The target is a DUF479 domain-containing protein from Bacteroidota.

Target sequence: MNYLAHAYLSGKDEGILIGNFIADAVKGKGMNDYSDGIRRGSILHRFIDEYTDNHPLHRASRAKLHKRYGHYSGVLIDIYYDHFLAKNWLTYSDVPLVEFTNWLYLNLENNTSILPERINYMLKYMIPQNWLLNYAHLEGIGRVLKGMASRAKFESHMEHGVEELELYYDEFEKEFSDFFPQLEDFVKQKLPAIS

Starting nanobody, numbered sequentially like the target: QVQLVESGGGLVQAGGSLRLSCAASGRTFNNPSTGWFRQAPGKEREFVAAIIWNGVSTYYADSVKGRFTISRDNAKNTVYLQMNSLKPEDTAVYYCAAQPFFRKVSLPDHYSYWGQGTQVTVSS

Predicted complex (target, then binder):
């Protein structure tokens, strides 16, 4: 899953939210320098990614992309799933998406002193442009994919990823809609063990 | 853990009023949503009302709209349900519930923390 889903799945616990949001930016044992709540958030991040990567529906989604995108297929499906979360937000939450994203950005801004430099740099653009709200639109996804493609170490073709999203749109949306409630229940069951 | 304690239940005549309180204690979370559910004998637990963390956005079952009001006092970590114009069909055990997530407010399966319940009985 990408930033929107990880933030949504963290709930309102600030430590878990921050740890989950920054997990990919903290290498090795660097997470040991953070508070217990933030470390628990990084554990949740790992559980979400392991569950998602091993789920049959996510594998079915990735298989549609494998020939063109190879090892970037997982990254693309994670972005596509965040698109469907944002697009269909009121199916999953009664809190309007714009209220959720503004709440998230306020929490991140209140923690800039402890966030990794790479995350603070990203937030300089993410917050004013409200990237996560724009995940609901294909144009917003297209901008995200172009930015990721420009930063990839290897030729990724991810700048074309909106083409595949559109080609298999209904299939991806069905796979997401069947998958995501299962992920929500998994997180709910795991949260007491992390606490 | 969040612990929820309901109070204010009792016996009242039809047309009367009661105010229920739901106090959070123990390990307090700043929960996104707090809701009231009720269960009459032989029926499934049903949604009554909810309030989200902003203290303004409120949701009501159609059967209670205009009669019940949910409100929140963040300083006291307490949610209130003011029940006016009570009817015999409002007789039930009323449960307070909270969820740590930004999910749907009307679905009992989305709530992680539950009180023990308080009996409301409305006589004709």
């Amino acid at each position: 899953m990408n930033y929107l889903a990880h933030a949504y799945l963290s709930g309102k616990d600030e430590g878990i939210l921050i740890g989950n949001f920054i997990a990919d930016a903290v290498k090795g044992k660097g997470m040991n320098d953070y508070s217990d709540g933030i470390r628990r958030g990084s554990i949740l991040h790992r559980f979400i990614d392991e569950y998602t990567d091993n789920h049959p529906l996510h594998r079915a989604s990735r298989a549609k992309l494998h020939k063109r995108y190879g090892h970037y297929s997982g990254v693309l499906i994670d972005i596509y799933y965040d698109h469907f979360l944002a697009k269909n937000w009121l199916t999953y939450s009664d809190v309007p998406l714009v209220e959720f994203t503004n709440w998230l950005y306020l929490n991140l801004e209140n923690n800039t002193s402890i966030l990794p430099e790479r995350i603070n740099y990203m937030l300089k653009y993410m917050i004013p442009q409200n990237w996560l709200l724009n995940y609901a639109h294909l144009e917003g996804i297209g901008r995200v994919l172009k930015g990721m493609a420009s930063r990839a170490k290897f030729e990724s073709h991810m700048e074309h990823g909106v083409e595949e999203l559109e080609l298999y749109y209904d299939e991806f949306e069905k796979e997401f809609s069947d998958f995501f409630p299962q992920l929500e229940d998994f997180v709910k069951q795991k949260l007491p063990a992390i606490s | 853990q969040v612990q929820l304690v309901e109070s204010g239940g009792g016996l009242v005549q039809a047309g009367g009023s009661l105010r229920l309180s739901c106090a959070a204690s123990g390990r307090t979370f700043n929960n996104p949503s707090t809701g009231w559910f009720r269960q009459a004998p032989g029926k499934e637990r049903e949604f009554v009302a909810a309030i989200i963390w902003n203290g303004v956005s409120t949701y009501y079952a159609d059967s209670v709209k205009g009669r019940f009001t949910i409100s929140r006092d963040n300083a006291k970590n307490t949610v209130y349900l003011q029940m006016n114009s009570l009817k015999p069909e409002d007789t039930a055990v009323y449960y307070c519930a909270a969820q740590p997530f930004f999910r749907k407010v009307s679905l009992p399966d989305h709530y992680s923390y539950w009180g023990q319940g308080t009996q409301v009985t409305v006589s004709s």

All structures and binding changes here are computed predictions, not measurements.

## Variant 1

What happens with I52L+P100T, in the nanobody's CDR2 and CDR3?

Result: The modelled interaction gets weaker. L52 only grazes the target's V95, which isoleucine packs against. T100 keeps its backbone hydrogen bond to target K12 but loses proline's contact with target L191. Either loss of nonpolar packing could be responsible.

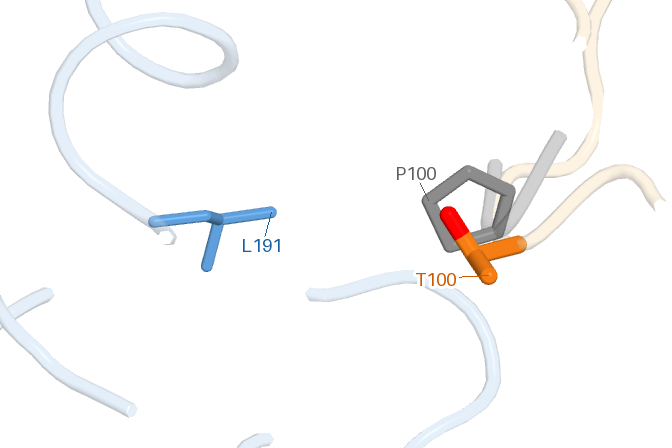
P100T beside target L191, with the old side chain gray, the new one orange and target residues blue. These views use one predicted model apiece and draw its polar contacts as dashes; a bond that most other predictions lack is treated as absent in the text.

## Variant 2

How does the CDR3 pair P100V+F102L fare?

Result: The predicted interaction is far weaker, with no reliable bound structure. In the starting design, F102 nestles among the target's Y8, G11, K12, V95, F100 and W103. Leucine may fill that space poorly, though losing the rigid proline could also unsettle the loop.

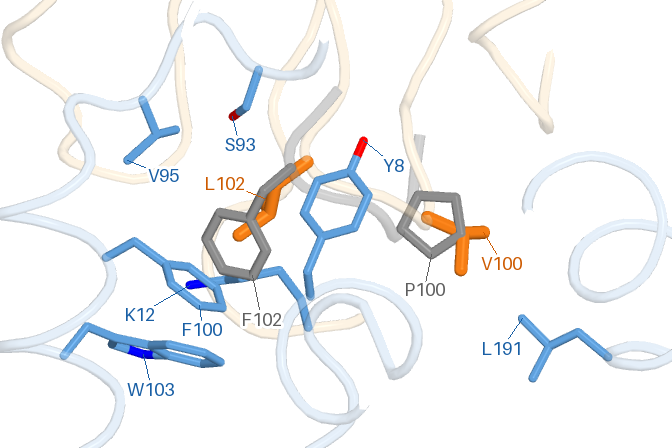
P100V+F102L with target Y8, K12, V95, F100, W103 and L191.

## Variant 3

What does N30I do in CDR1?

Result: It greatly weakens the modelled interaction. N30 makes a backbone hydrogen bond to target K12, whereas I30 merely brushes K12 and E14. A branched, nonpolar side chain probably suits this charged loop poorly.

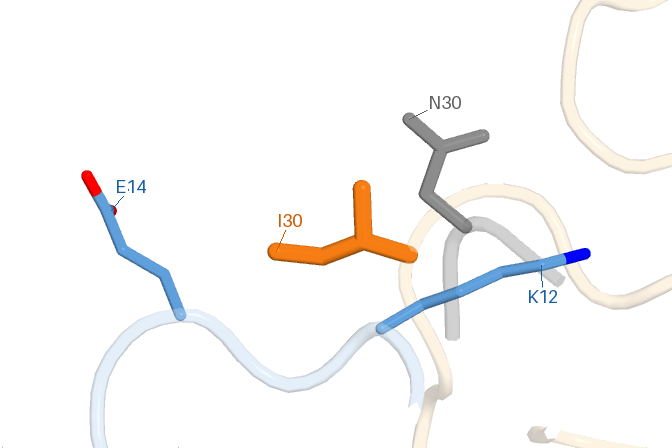
N30I near target K12 and E14.

## Variant 4

What follows from F101N+K104H, both in CDR3?

Result: The modelled interaction weakens sharply, and the binder's placement becomes uncertain. Asparagine lacks the broad ring that F101 lays against the target's L9, V187, K188 and L191. Mostly neutral histidine is a poor stand-in for K104's salt bridge to target D94. Both could matter.

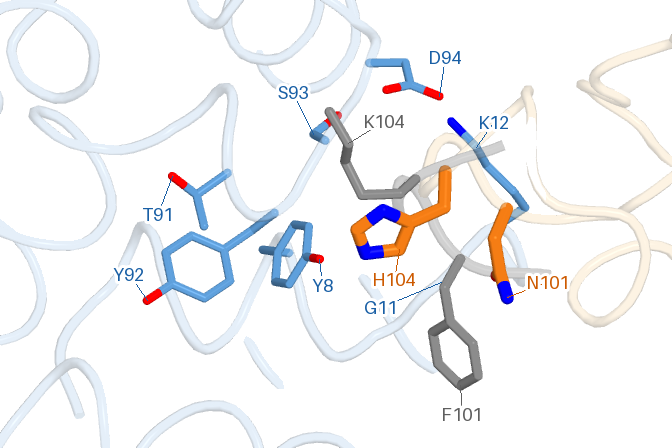
F101N+K104H with target Y8, K12, Y92 and D94.

## Variant 5

And what about K104H alone?

Result: The predicted interaction gets weaker, though less drastically. H104 still lies along the target's Y92, S93 and D94, but the salt bridge becomes a hydrogen bond. Lysine's bonds to the target backbone at L90 and Y92 give way to a bond at T91. Lysine's charge and reach both seem useful, and the comparison suggests F101N adds to the previous variant's loss.

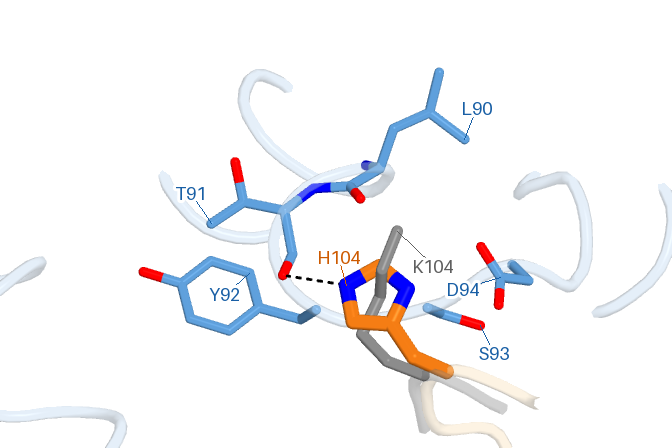
K104H along target L90 to D94.

## Variant 6

Where does F102W+Y111D take the design?

Result: To a much weaker modelled interaction, without a dependable bound arrangement. Tryptophan may be too bulky for the space around the binder's F102. Binder Y111 hardly touches target K188, but it might support the shape of CDR3, so the blame cannot be assigned.

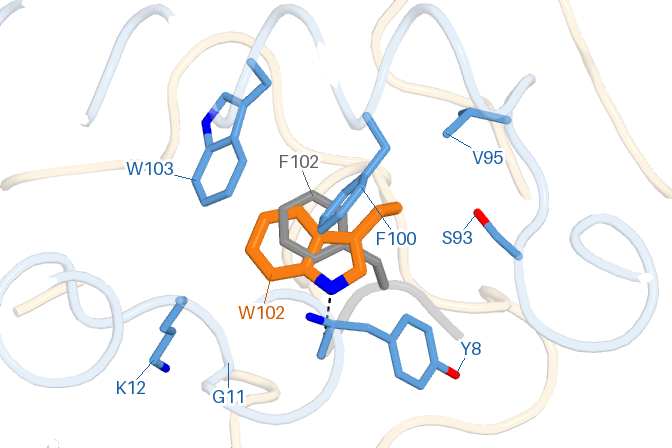
F102W with target Y8, K12, V95, F100 and W103.

## Variant 7

How does the interface respond to F102M+S112R?

Result: The predicted interaction is much weaker, and again no trustworthy complex emerges. Flexible methionine may not reproduce the ring's packing against target Y8, F100 and W103. Alternatively, arginine could be repelled by target K188, which the binder's S112 just reaches.

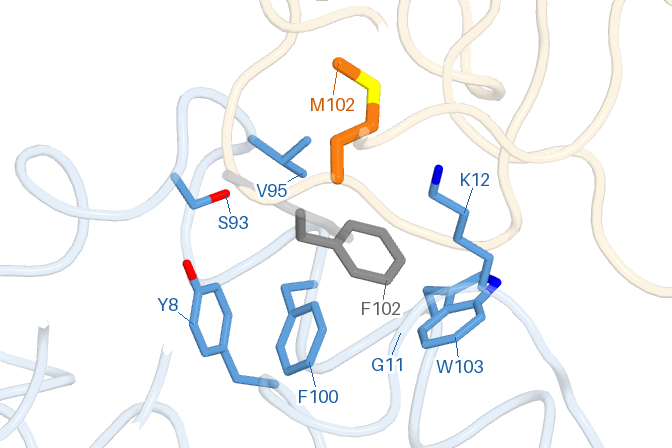
F102M with target Y8, K12, V95, F100 and W103.

## Variant 8

What comes of N30Y+I52L, spanning CDR1 and CDR2?

Result: The modelled interaction gets far weaker. Y30 rests against target K12 but loses the backbone hydrogen bond, while L52 keeps contact with target V95. A new backbone bond from binder F102 to target Y8 does not compensate. As with N30I, a larger hydrophobic residue may be unwelcome here, although I52L could contribute.

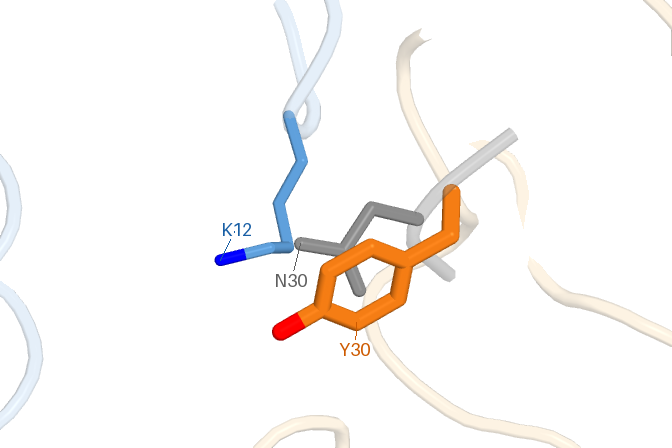
N30Y beside target K12.

## Variant 9

What is the effect of F102I+V105T in CDR3?

Result: The modelled interaction stays about the same, so the starting design remains the current lead. I102 retains the backbone bond to target S93 and contact with V95, but gives up the ring's other packing. T105 keeps its backbone bond to target D94 and adds packing and a further hydrogen bond there. Threonine's gain may offset isoleucine's loss, but neither is tested alone.

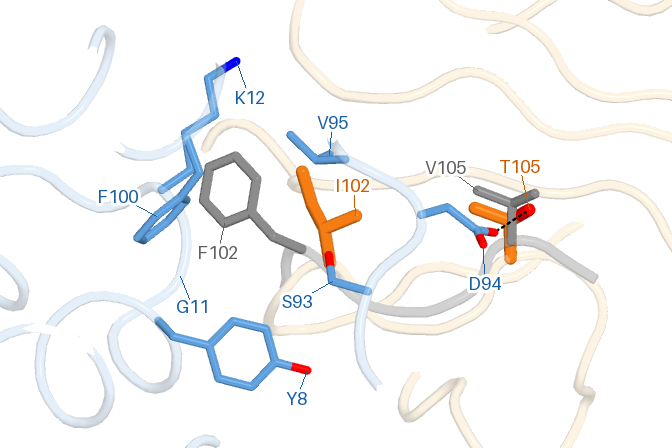
F102I+V105T with target Y8, S93, D94, V95 and F100.

## Variant 10

How does N54Y+K104R, in CDR2 and CDR3, compare?

Result: The predicted interaction is considerably weaker. Where N54 only skims target E99, Y54 packs against V95, E99 and W103. However, the binder's W53 loses its own hold on target V95 and W103, suggesting that tyrosine displaces it. R104 preserves the salt bridge to target D94 but not the backbone bonds to L90 and Y92, so charge alone may be insufficient.

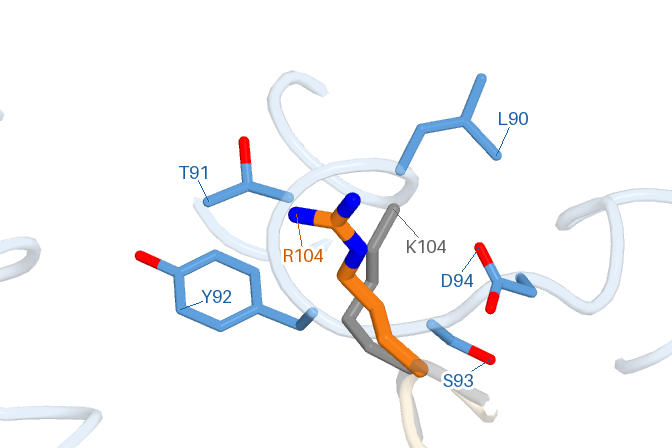
K104R along target L90 to D94.

## Variant 11

What does a negative charge do in N30E?

Result: It leaves the modelled interaction essentially unchanged, and the current lead stands. E30 trades the backbone hydrogen bond for packing and a salt bridge with target K12, while binder W53 slips off target V95. Unlike isoleucine or tyrosine, glutamate complements the lysine's charge, which may make up for the lost bond.

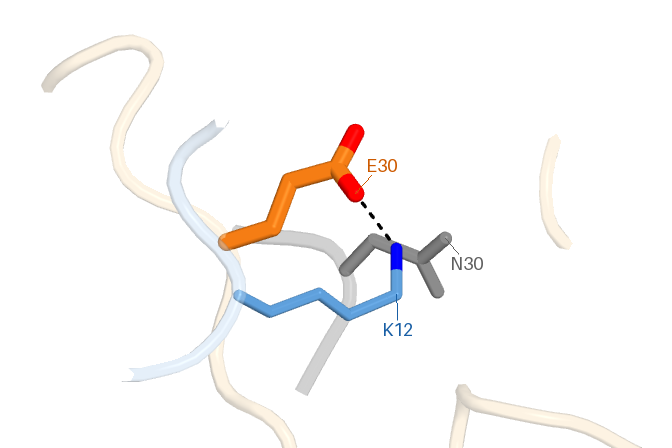
N30E beside target K12.

## Variant 12

What happens when F101V shortens this CDR3 side chain?

Result: The modelled interaction becomes far weaker. V101 touches only target G11, abandoning L9, V187, K188 and L191. Valine is hydrophobic but apparently too short to reach the helical surface the ring covers.

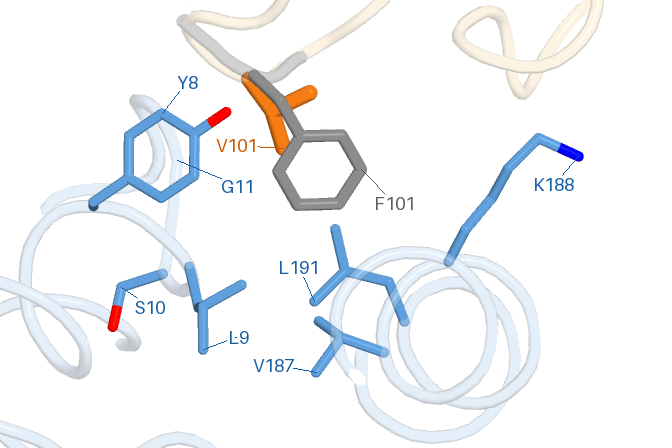
F101V with target L9, G11, V187, K188 and L191.

## Variant 13

How does R103M, which removes a CDR3 charge, turn out?

Result: The modelled interaction gets stronger, and this variant becomes the current lead. M103 still packs against target E184, but arginine's salt bridges to E184 and D185 disappear, as does binder W53's contact with target V95. The contacts do not explain the gain. Perhaps these salt bridges barely repay the cost of stripping water from their charges.

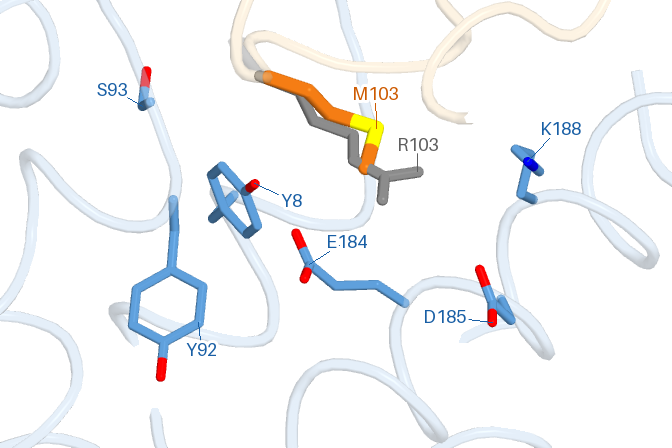
R103M near target E184, D185 and K188.

## Variant 14

What does G55Q+H110N do on top of R103M?

Result: The predicted interaction gets stronger, and both substitutions join the current lead. In CDR3, N110 hydrogen-bonds to target K188, which histidine scarcely touches. Position 55 in CDR2 makes no lasting contact before or after. Elsewhere, binder W53 gains packing on target V95 and E99, and binder R27 pairs with target D13, while binder N30 and P32 lose contacts with target K12. The new bond to K188 is a plausible contributor, but glutamine could act indirectly.

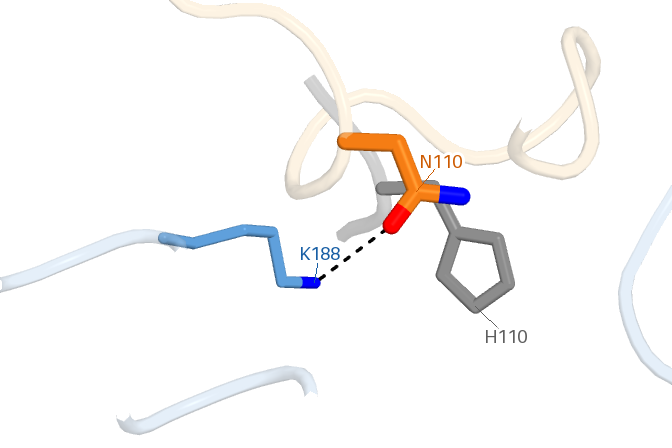
H110N beside target K188.

## Variant 15

What changes when F101Y adds a hydroxyl to the ring?

Result: The modelled interaction gets stronger, making this the current lead. In the preceding lead, F101 packs on target K188 and L191. Y101 keeps only K188, and binder R27's salt bridge to target D13 goes, so the contacts leave the improvement unexplained. Tyrosine may suit a partly exposed site, its ring lying along the lysine and its hydroxyl facing water.

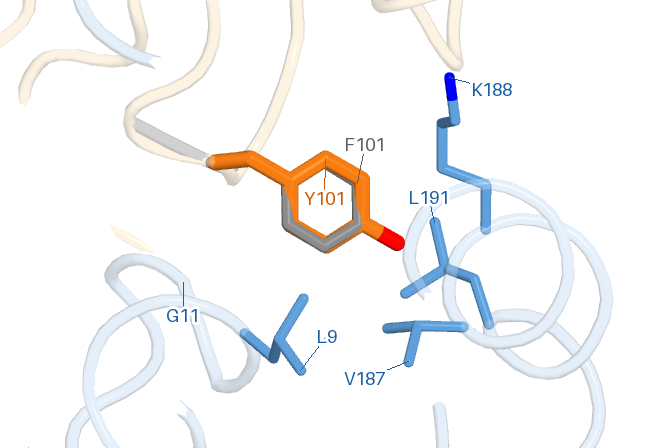
F101Y with target L9, V187, K188 and L191.

## Variant 16

What does Y101R make of the same position?

Result: A far weaker predicted interaction, with no convincing bound structure, so tyrosine stays. Arginine replaces the ring resting on target K188 with a like charge. Repulsion and lost aromatic packing are both plausible causes.

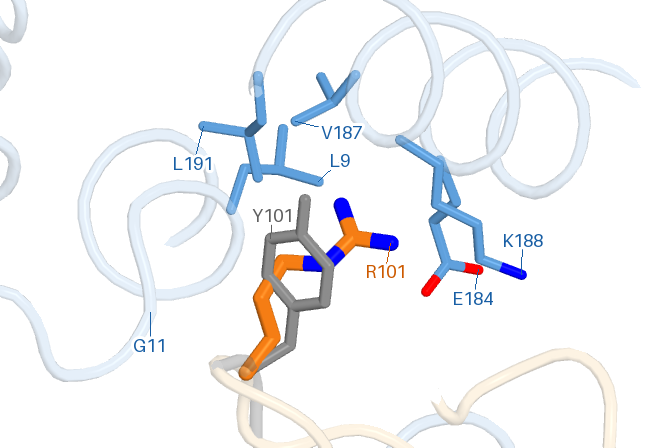
Y101R with target E184, V187, K188 and L191.

## What the target wants

The best design carries G55Q+F101Y+R103M+H110N, and its modelled interaction is far stronger than the starting design's, with a confidently predicted interface.

Final sequence: QVQLVESGGGLVQAGGSLRLSCAASGRTFNNPSTGWFRQAPGKEREFVAAIIWNQVSTYYADSVKGRFTISRDNAKNTVYLQMNSLKPEDTAVYYCAAQPYFMKVSLPDNYSYWGQGTQVTVSS

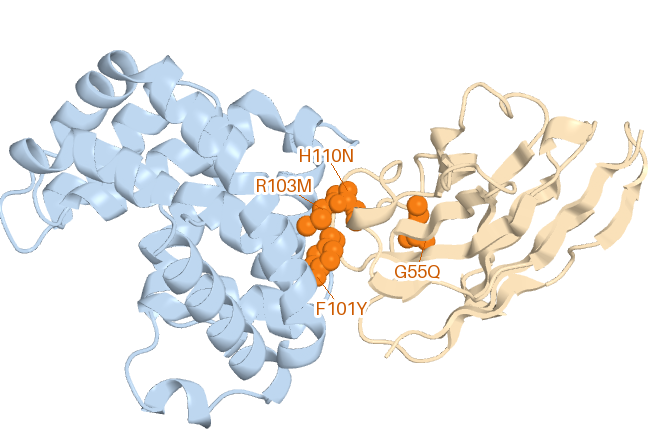
The final complex, with the target pale blue, the binder pale orange and side chains that differ from the start as orange spheres.

The predictions favor a binder whose CDR3 carries most of the interface. Position 101 wants an aromatic ring against target K188, preferably tyrosine. F102 is best left among target Y8, F100 and W103: its replacements all come paired with other substitutions, and only isoleucine with V105T holds level. Position 104 favors lysine, which bonds to the backbone of the target's L90 to Y92 stretch. At 103, methionine is preferred to arginine, even beside acidic target residues.

Around this core, the predictions support keeping binder P100 against the target's K12 backbone, I52 and W53 against target V95, and asparagine or glutamate at binder position 30. N110 offers target K188 a polar partner, though its benefit is seen only together with Q55.

They argue against small or positively charged residues at binder position 101, bulky hydrophobic ones at 30, histidine at 104 and, less certainly, crowding W53. An added contact or salt bridge does not by itself make the predicted interaction stronger.